Target, a response regulatory domain-containing protein from Actinomycetota: MSDRQCTVLLYSDDPQVRDRMRLAVGTRPAPDLEVEFVDASTYQEVIRLVDDYEIHLLLLDGEASPGGGLGIARQIKDDRDDAPPTCLVIARAADRWLAAYAEVDATLVHPLDPVTTGTTVAELLRTHAPA

Starting antibody Fv, with heavy (HC) and light (LC) chains each numbered sequentially: VH: EVQLVESGAEVKKPGSSVKVSCKASGYTDDEDITHWVRQAPGQGLEWMGGIGHLYGVTYYAQKFQGRVTITADESTSTAYMELSSLRSEDTAVYYCARNDDDGPFFFEVWGQGTTVTVSS VL: QSALTQPASVSGSLGQSVTISCTGTSSDVVFFWLLSWYQQHPGKAPNLMIYENNRASGVSNRFSGSKSGNTASLTISGLQAEDEADYYCSSLAGPYNIVFGGGTKLTVL

Predicted complex (target, then binder):
């Protein structure tokens, strides 16, 4: 069986950002990967979904308000030994050093490019075993 | 040990601008952020923004977006905060503050504060 | 309106303990990533006391911080006269937006 079903959590307070994330990733970011999405608009929803469901990747809007993706990414990693991989989307490439402080597994820069986004998501899903 | 020294007190008219300097001495890290925090008379602390020294990236509180400009001159180890279109409610003490080894958003070292008075 | 709420004042007697609370105004915000506490005496710049779960350099072990849910607490034991000051909590609230609580005036009786 070479086709893998993965769940990607999309986090932003802005539904248009979540729509852009969904479109940039696509339901098949690689030939062997089929992705379904779950949406979260708040920190509490992210935590509940990660605790209650098998989430394979978090795609976090670093620009979200009031709870930015940096804080959420750090909290997920701090609280869990086997946390799902995190990808933080930031406004400026020069902010990548802050993403490193949050211990995210990858960063992307707004506006999301489908080729780069799909490649990054596929790599994270392949590199990190299912939780 | 890092020390921060700010420029002297200013008296300004409404509608003008003020530019406060913050000179760092001692060991600094280019991954540090210099922050600006103000305090109106009898009021609490209010974060205005900051500048990361590595790439010159600026961060602004939404309330001040469009009125505040934060810059740095790395050759003189000096950060600047310029607030434009001054109003009487901008009367405050303006502090610069800097993180040290513990993280980018902890205010570990503070300047002495610069009093800016806006009056007609 | 700050995203962090503190009581306007607290008081305690010499040698006693007090706790100052800092509460997020929404349970849906990550309130205590980069939590810190500052002490400010009149006419002086603030001074970092607690950052995350650590005391800042040179700060007495009479000061300790804790958090649970959307509420953080600063506890000061063995109150001394010099502890009389304003106390502020601070945390990240938004992508790169730092907020302070409204401040708590501690009076030592």
């Amino acid at each position: 069986m070479s086709d893998r079903q993965c769940t990607v959590l999309l986090y932003s307070d802005d539904p248009q950002v979540r729509d852009r994330m969904r479109l940039a990733v696509g339901t098949r970011p690689a030939p062997d990967l089929e992705v379904e999405f779950v949406d979260a608009s708040t920190y509490q929803e992210v935590i509940r979904l990660v605790d209650d469901y098998e989430i394979h990747l978090l795609l976090l809007d670093g620009e979200a308000s009031p709870g930015g993706g940096l804080g959420i990414a750090r909290q997920i990693k701090d609280d869990r030994d086997d946390a799902p991989p995190t990808c933080l989307v930031i406004a400026r490439a020069a902010d990548r050093w802050l993403a490193a402080y949050a211990e995210v597994d990858a960063t992307l820069v707004h506006p999301l490019d489908p080729v780069t986004t799909g490649t990054t998501v596929a790599e994270l899903l392949r590199t990190h075993a299912p939780a | 040990e890092v020390q921060l020294v700010e420029s002297g007190a200013e008296v300004k008219k409404p509608g003008s601008s003020v530019k406060v300097s913050c000179k760092a001495s001692g060991y600094t890290d280019d991954e540090d952020i210099t922050h600006w925090v103000r305090q109106a008379p009898g009021q609490g602390l209010e974060w205005m923004g900051g500048i990361g020294h590595l790439y010159g990236v600026t961060y602004y509180a939404q309330k001040f977006q469009g009125r505040v400009t934060i810059t740095a001159d790395e050759s003189t180890s000096t950060a600047y905060m310029e607030l434009s279109s001054l109003r009487s409610e901008d009367t405050a003490v303006y502090y610069c503050a800097r993180n040290d080894d513990d993280g980018p958003f902890f205010f570990e070292v503070w300047g002495q504060g610069t009093t800016v008075t806006v009056s007609s | 309106q700050s995203a962090l709420t503190q009581p306007a004042s607290v008081s305690g007697s010499l040698g006693q303990s007090v706790t100052i609370s800092c509460t997020g105004t929404s349970s849906d915000v990550v309130f205590f990533w980069l939590l810190s506490w500052y002490q400010q005496h009149p006419g002086k710049a603030p001074n970092l006391m607690i950052y995350e779960n650590n005391r800042a350099s040179g700060v007495s072990n009479r000061f300790s911080g804790s958090k649970s849910g959307n509420t953080a607490s600063l506890t000061i034991s063995g109150l001394q006269a010099e502890d009389e000051a304003d106390y502020y909590c601070s945390s990240l609230a938004g992508p790169y937006n730092i907020v302070f609580g409204g401040g708590t005036k501690l009076t030592v009786l």

All structures and binding effects described here were predicted rather than measured, and experiments could disagree.

## Design 1: LC 96

LC Y96->M scored below the starting design, which remained the running best. The tyrosine, in CDR-L3, had rested against target helix residues L70 and L98. Methionine is also hydrophobic but lacks the broad, rigid ring, which may have mattered against these leucines. The variant could not be placed reliably on the target, so its contacts were unknown.

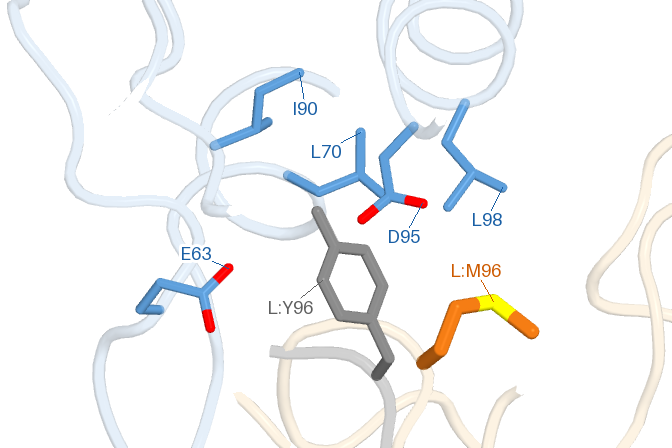
LC Y96->M near target L70, I90 and L98, with the old side chain gray, the new one orange and target residues blue. Only one of the repeated predictions is pictured each time, with dashes for its possible hydrogen bonds; a bond that most other predictions lack is treated as absent in the text.

## Design 2: LC 94

With LC G94->V, the design scored below the running best and was dropped. This CDR-L3 glycine had formed a backbone-to-backbone hydrogen bond with target loop residue P66. No dependable binding arrangement emerged for valine, whose branched side chain may have restricted the loop shape needed for that bond.

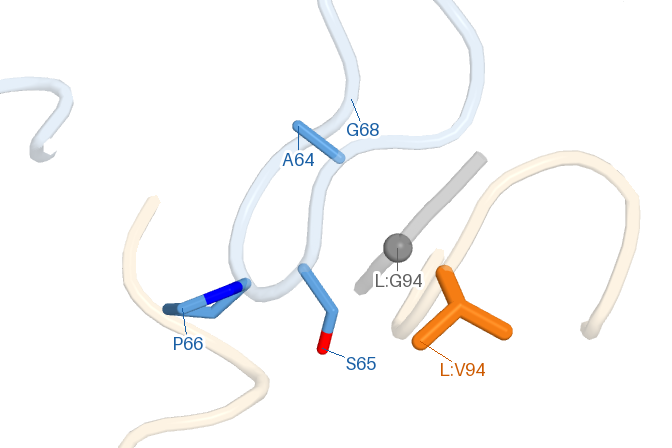
LC G94->V beside target A64, S65, P66 and G68.

## Design 3: HC 59 and LC 34

HC Y59->F/LC L34->Y scored below the running best and was not kept. HC Y59, in CDR-H2, had hydrogen-bonded to target D95, while framework residue LC L34 lay against target Y101. Phenylalanine lacks the hydroxyl for such a bond, but the new complex was too uncertain to interpret, and either substitution could have been responsible.

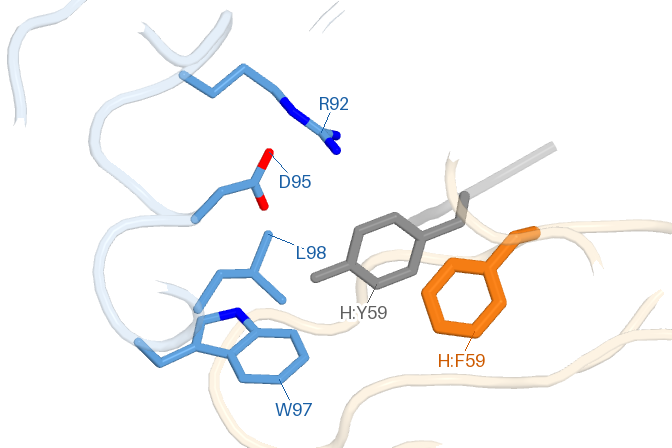
HC Y59->F with target R92, D95, W97 and L98.

## Design 4: LC 31 and LC 95

The pair LC F31->L/LC P95->L scored above the starting design and became the running best. LC 31, in CDR-L1, made no consistent target contact before or after. In CDR-L3, proline had touched target E63, whereas leucine reached target G62, L70, D95 and L98. Elsewhere, HC Y59 gained a hydrogen bond to target W97, while HC Y55, V57 and P104 lost contact with target A94, R92 and L98, respectively. Leucine's longer reach toward the hydrophobic helix residues was the likelier explanation, although neither substitution was tested alone.

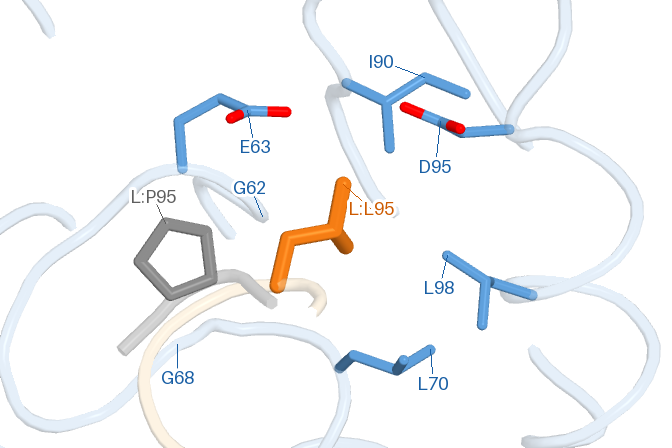
LC P95->L among target G62, E63, L70, D95 and L98.

## Design 5: LC 33 and LC 34

LC W33->S/LC L34->F scored far above the running best, and both framework substitutions were carried forward. Beforehand, LC W33 lay against target G71 and R74, and LC L34 no longer had a steady contact. Serine stayed against G71 and hydrogen-bonded to its backbone, while phenylalanine met target R74 and Y101. LC E52 also gained a salt bridge to R74, and target L70 exchanged its contact with LC L95 for one with HC F105.

A glycine leaves a helix's backbone accessible to a small polar side chain, and an aromatic ring can lie flat against arginine or tyrosine. Moving the bulk from LC 33 to LC 34 plausibly suited both surfaces, though the gain belonged to the pair.

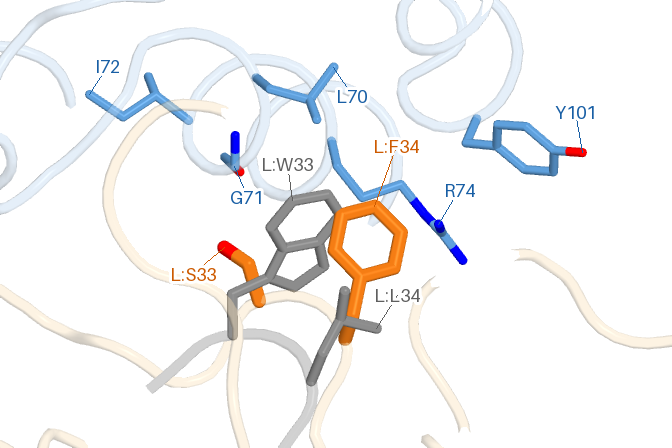
LC W33->S/LC L34->F beside target G71, R74 and Y101.

## Design 6: LC 52 and LC 94

Combining LC E52->D/LC G94->Y gave a design that scored far below the running best and was discarded. In CDR-L2, aspartate kept the salt bridge to target R74 and, like glutamate, sat near the negative charge of target D78. Tyrosine at LC 94 touched target S65 and P66 but lost the backbone hydrogen bond. HC contacts also rearranged, with Y59 parting from target W97. Together with design 2, this suggested that LC 94 needed glycine, though the shorter acid may have contributed.

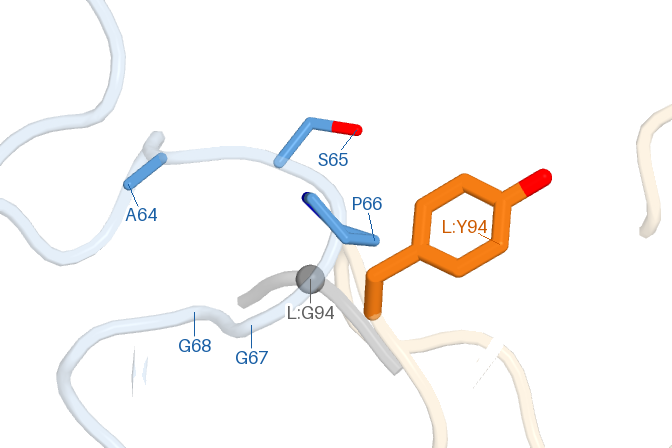
LC G94->Y along target residues A64 to G68.

## Design 7: LC 29

LC V29->F scored about level with the running best, so valine stayed. This CDR-L1 residue had rested on target P66, which phenylalanine only grazed. The larger ring was apparently tolerated but found little extra surface to cover.

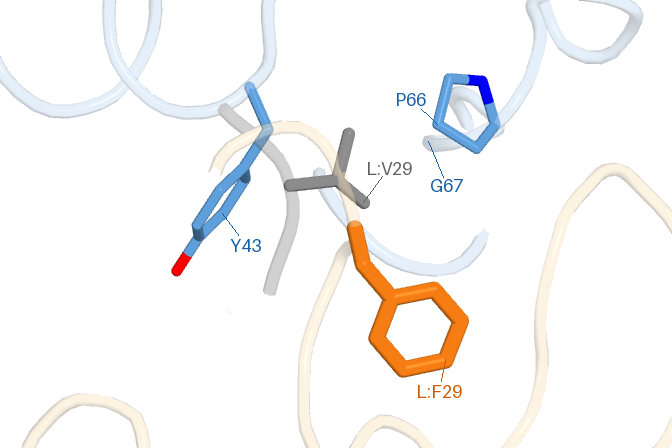
LC V29->F near target Y43, P66 and G67.

## Design 8: LC 95

The design with LC L95->M scored much the same as the running best and was not adopted. Leucine had contacted target G62, D95 and L98. Methionine kept G62 and L98, gave up D95 and reached E63, L70 and I90, while HC Y59 gained contact with target L98. Either hydrophobic side chain seemed to fill the site adequately, and wider contact brought no clear advantage.

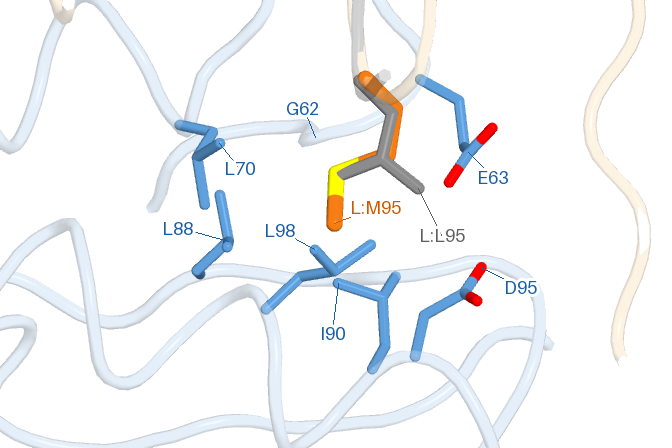
LC L95->M among target G62, E63, L70, I90, D95 and L98.

## Design 9: HC 52

HC G52->N scored above the running best and took its place. The CDR-H2 glycine had made no lasting contact, whereas asparagine settled against target W97, and HC Y55 gained contact with the same tryptophan. As a lone substitution, it accounted for the improvement, probably by enclosing the large indole ring more fully.

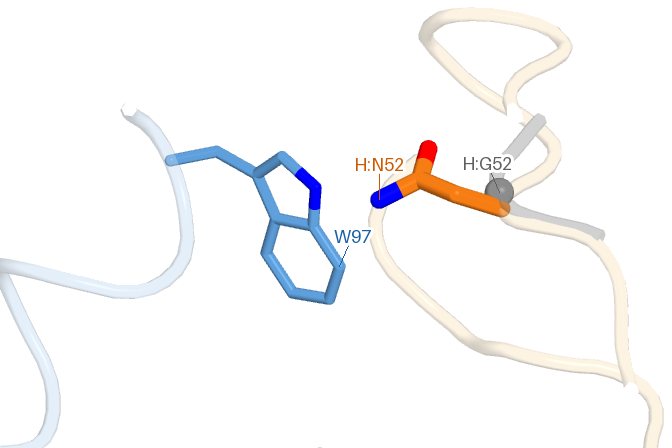
HC G52->N next to target W97.

## Design 10: HC 104 and LC 96

HC P104->A/LC Y96->D scored far below the running best, and neither substitution was retained. The CDR-H3 proline had lain against target W97 and Y101. Alanine kept Y101 and hydrogen-bonded to it through the backbone, but lost W97. Aspartate at LC 96 gave up the tyrosine's contact with target L98 and found no steady partner. Packing of HC Y59 on target D95 and LC S33 on target G71 also disappeared. Placing a charge by a hydrophobic patch was a plausible cost, but could not be separated from the loss of proline.

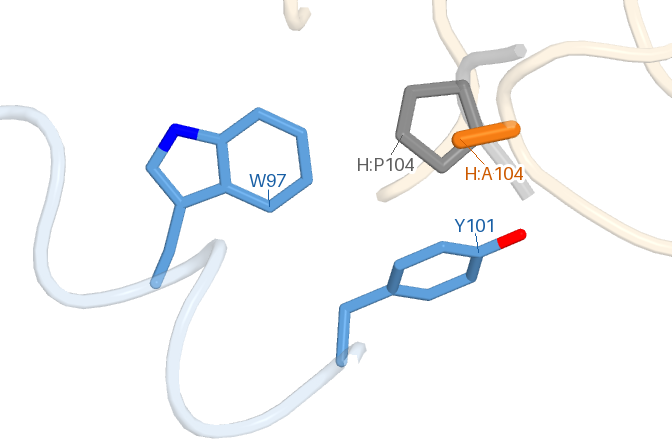
HC P104->A with target W97 and Y101.

## Design 11: LC 34 and LC 95

With LC F34->Y/LC L95->N, the design scored far below the running best and was set aside. Tyrosine kept phenylalanine's contact with target R74 and added a hydrogen bond to it, but lost target Y101. Leucine had sat against target G62, E63, D95 and L98, whereas asparagine merely brushed G62, E63 and A64. HC F105 also lost target Y101. Both substitutions added polarity where nonpolar packing seemed to matter, and their shares of the decline were unresolved.

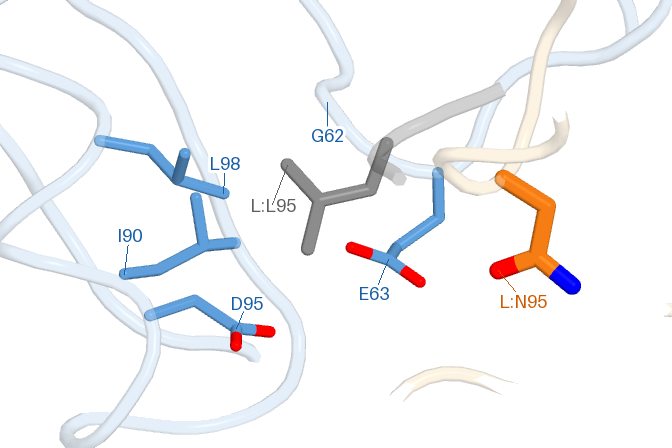
LC L95->N near target G62, E63, D95 and L98.

## Design 12: HC 52 and HC 104

The substitutions HC N52->L/HC P104->K scored far below the running best and were dropped. Their contacts did little to explain this: HC 52 still touched target W97, and HC 104 still touched target W97 and Y101. Nearby, HC Y55 lost contact with W97 while LC Y96 gained it. Replacing a rigid proline with a flexible, charged lysine may have unsettled CDR-H3, but the leucine could not be ruled out.

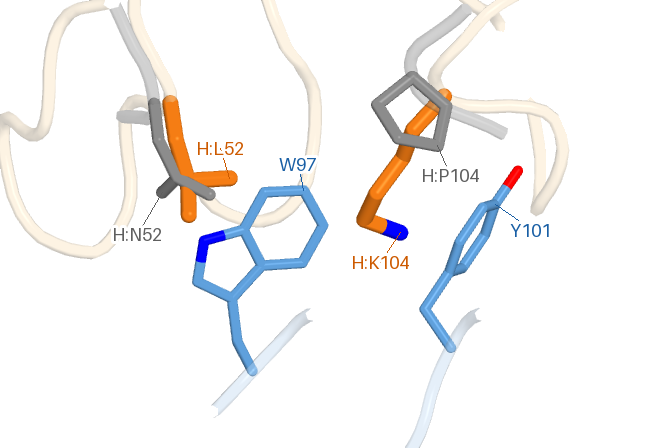
HC N52->L/HC P104->K beside target W97 and Y101.

## Design 13: LC 33

LC S33->M scored far below the running best, which kept its serine. Methionine lay against target G71 and R74, as the original tryptophan had, and serine's hydrogen bond to the G71 backbone was gone. HC F105 also lost target L70 and Y101. This single substitution supported the inference that the site suited a small hydrogen-bonding residue, with extra bulk perhaps holding neighbouring residues off the target.

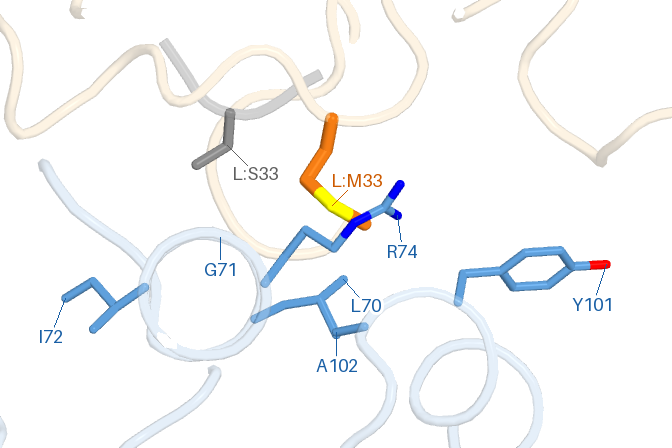
LC S33->M with target L70, G71, R74 and Y101.

## Design 14: HC 52 and HC 57

HC N52->S/HC V57->T scored roughly even with the running best, which stayed unchanged. Serine only skimmed target W97, where asparagine had packed. Threonine, also in CDR-H2, remained as peripheral as valine to target R92, A94 and D95, and grazed W97. HC 52 therefore seemed to accept another small polar residue even without close packing, unless threonine compensated. HC F105 lost target L70 here too, so that loss alone was a poor explanation for declines in other designs.

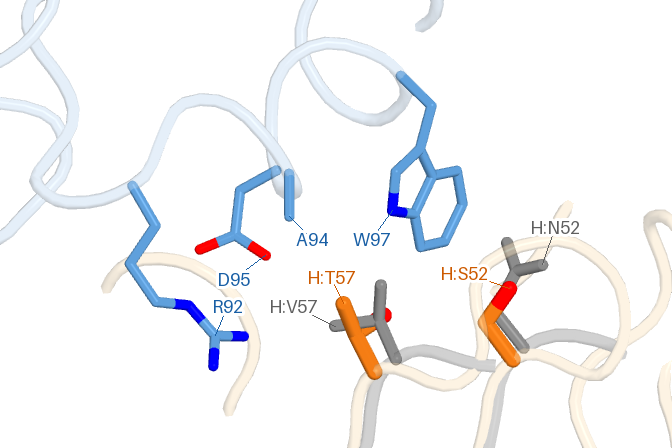
HC N52->S/HC V57->T near target R92, A94, D95 and W97.

## Design 15: HC 59

On its own, HC Y59->A scored far below the running best and was not carried forward. Tyrosine had both packed against and hydrogen-bonded to target D95 and W97, while alanine made only glancing contact with target R92. New backbone hydrogen bonds, from HC T58 to target R92 and LC A93 to target G68, did not make up the difference. The site apparently relied on tyrosine's combination of a broad ring and a polar tip.

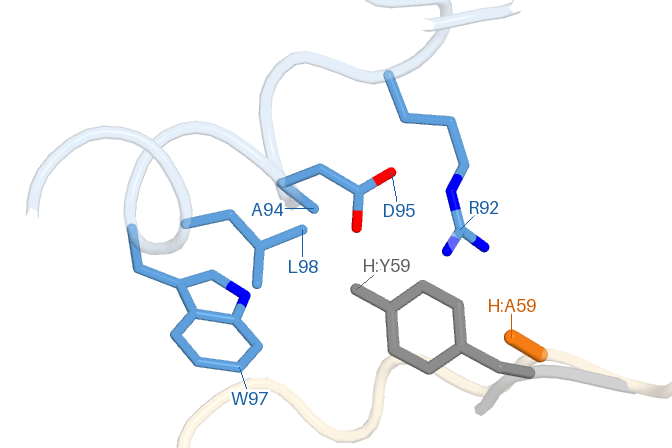
HC Y59->A beside target R92, D95, W97 and L98.

## Design 16: LC 27 and LC 33

LC S27->F/LC S33->L scored far below the running best and was discarded. LC 27, in CDR-L1, stayed at the fringe, with serine brushing target P66 and phenylalanine brushing Q44 as well. Leucine at LC 33 touched target G71 and R74 but lost the hydrogen bond to the G71 backbone. The antibody shifted on the target, HC Y59 lost its packing on target D95, and HC F105 lost target L70 and Y101. The resemblance to design 13 pointed to LC 33, without excluding an effect of LC 27.

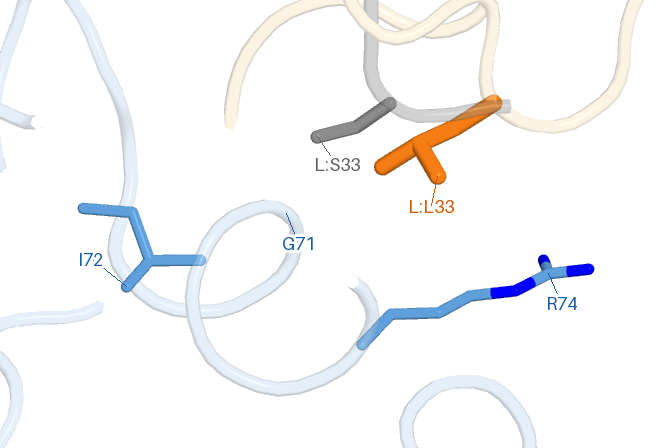
LC S33->L next to target G71, I72 and R74.

## The overall best

Design 9 was the overall best, carrying HC G52->N/LC F31->L/LC W33->S/LC L34->F/LC P95->L. It scored far above the starting design, and its interface was predicted with confidence.

Final sequence: VH: EVQLVESGAEVKKPGSSVKVSCKASGYTDDEDITHWVRQAPGQGLEWMGGINHLYGVTYYAQKFQGRVTITADESTSTAYMELSSLRSEDTAVYYCARNDDDGPFFFEVWGQGTTVTVSS VL: QSALTQPASVSGSLGQSVTISCTGTSSDVVLFSFLSWYQQHPGKAPNLMIYENNRASGVSNRFSGSKSGNTASLTISGLQAEDEADYYCSSLAGLYNIVFGGGTKLTVL

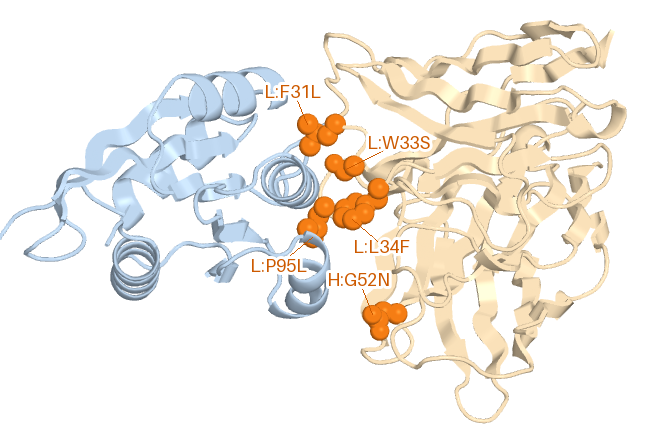
The whole final complex, with the target pale blue, the binder pale orange and side chains that differ from the start as orange spheres.

## What the predictions favored

The predictions favored aromatic and hydrophobic cover for the target's helical patch of L70, W97, L98 and Y101. HC I33, N52, Y55, Y59 and P104 surrounded target W97, while HC F105, LC L95 and LC Y96 met target L98. Tyrosine was preferred at HC 59, where it hydrogen-bonded to target D95 and W97. Leucine or methionine suited LC 95, and asparagine, or possibly serine, suited HC 52.

Where the target's backbone was accessible, small residues were favored: serine at LC 33 against target G71, and glycine at LC 94 against target P66. Beside that serine, the best design had LC F34 spanning target R74 and Y101, with LC E52 forming a salt bridge to R74.

For predicted binding, the clearest things to avoid were larger side chains at LC 33 or LC 94 and removal of the ring at HC 59 or LC 96. Replacing HC P104, or placing tyrosine at LC 34, asparagine at LC 95 or aspartate at LC 96, also looked unfavorable, though each was seen only alongside another substitution.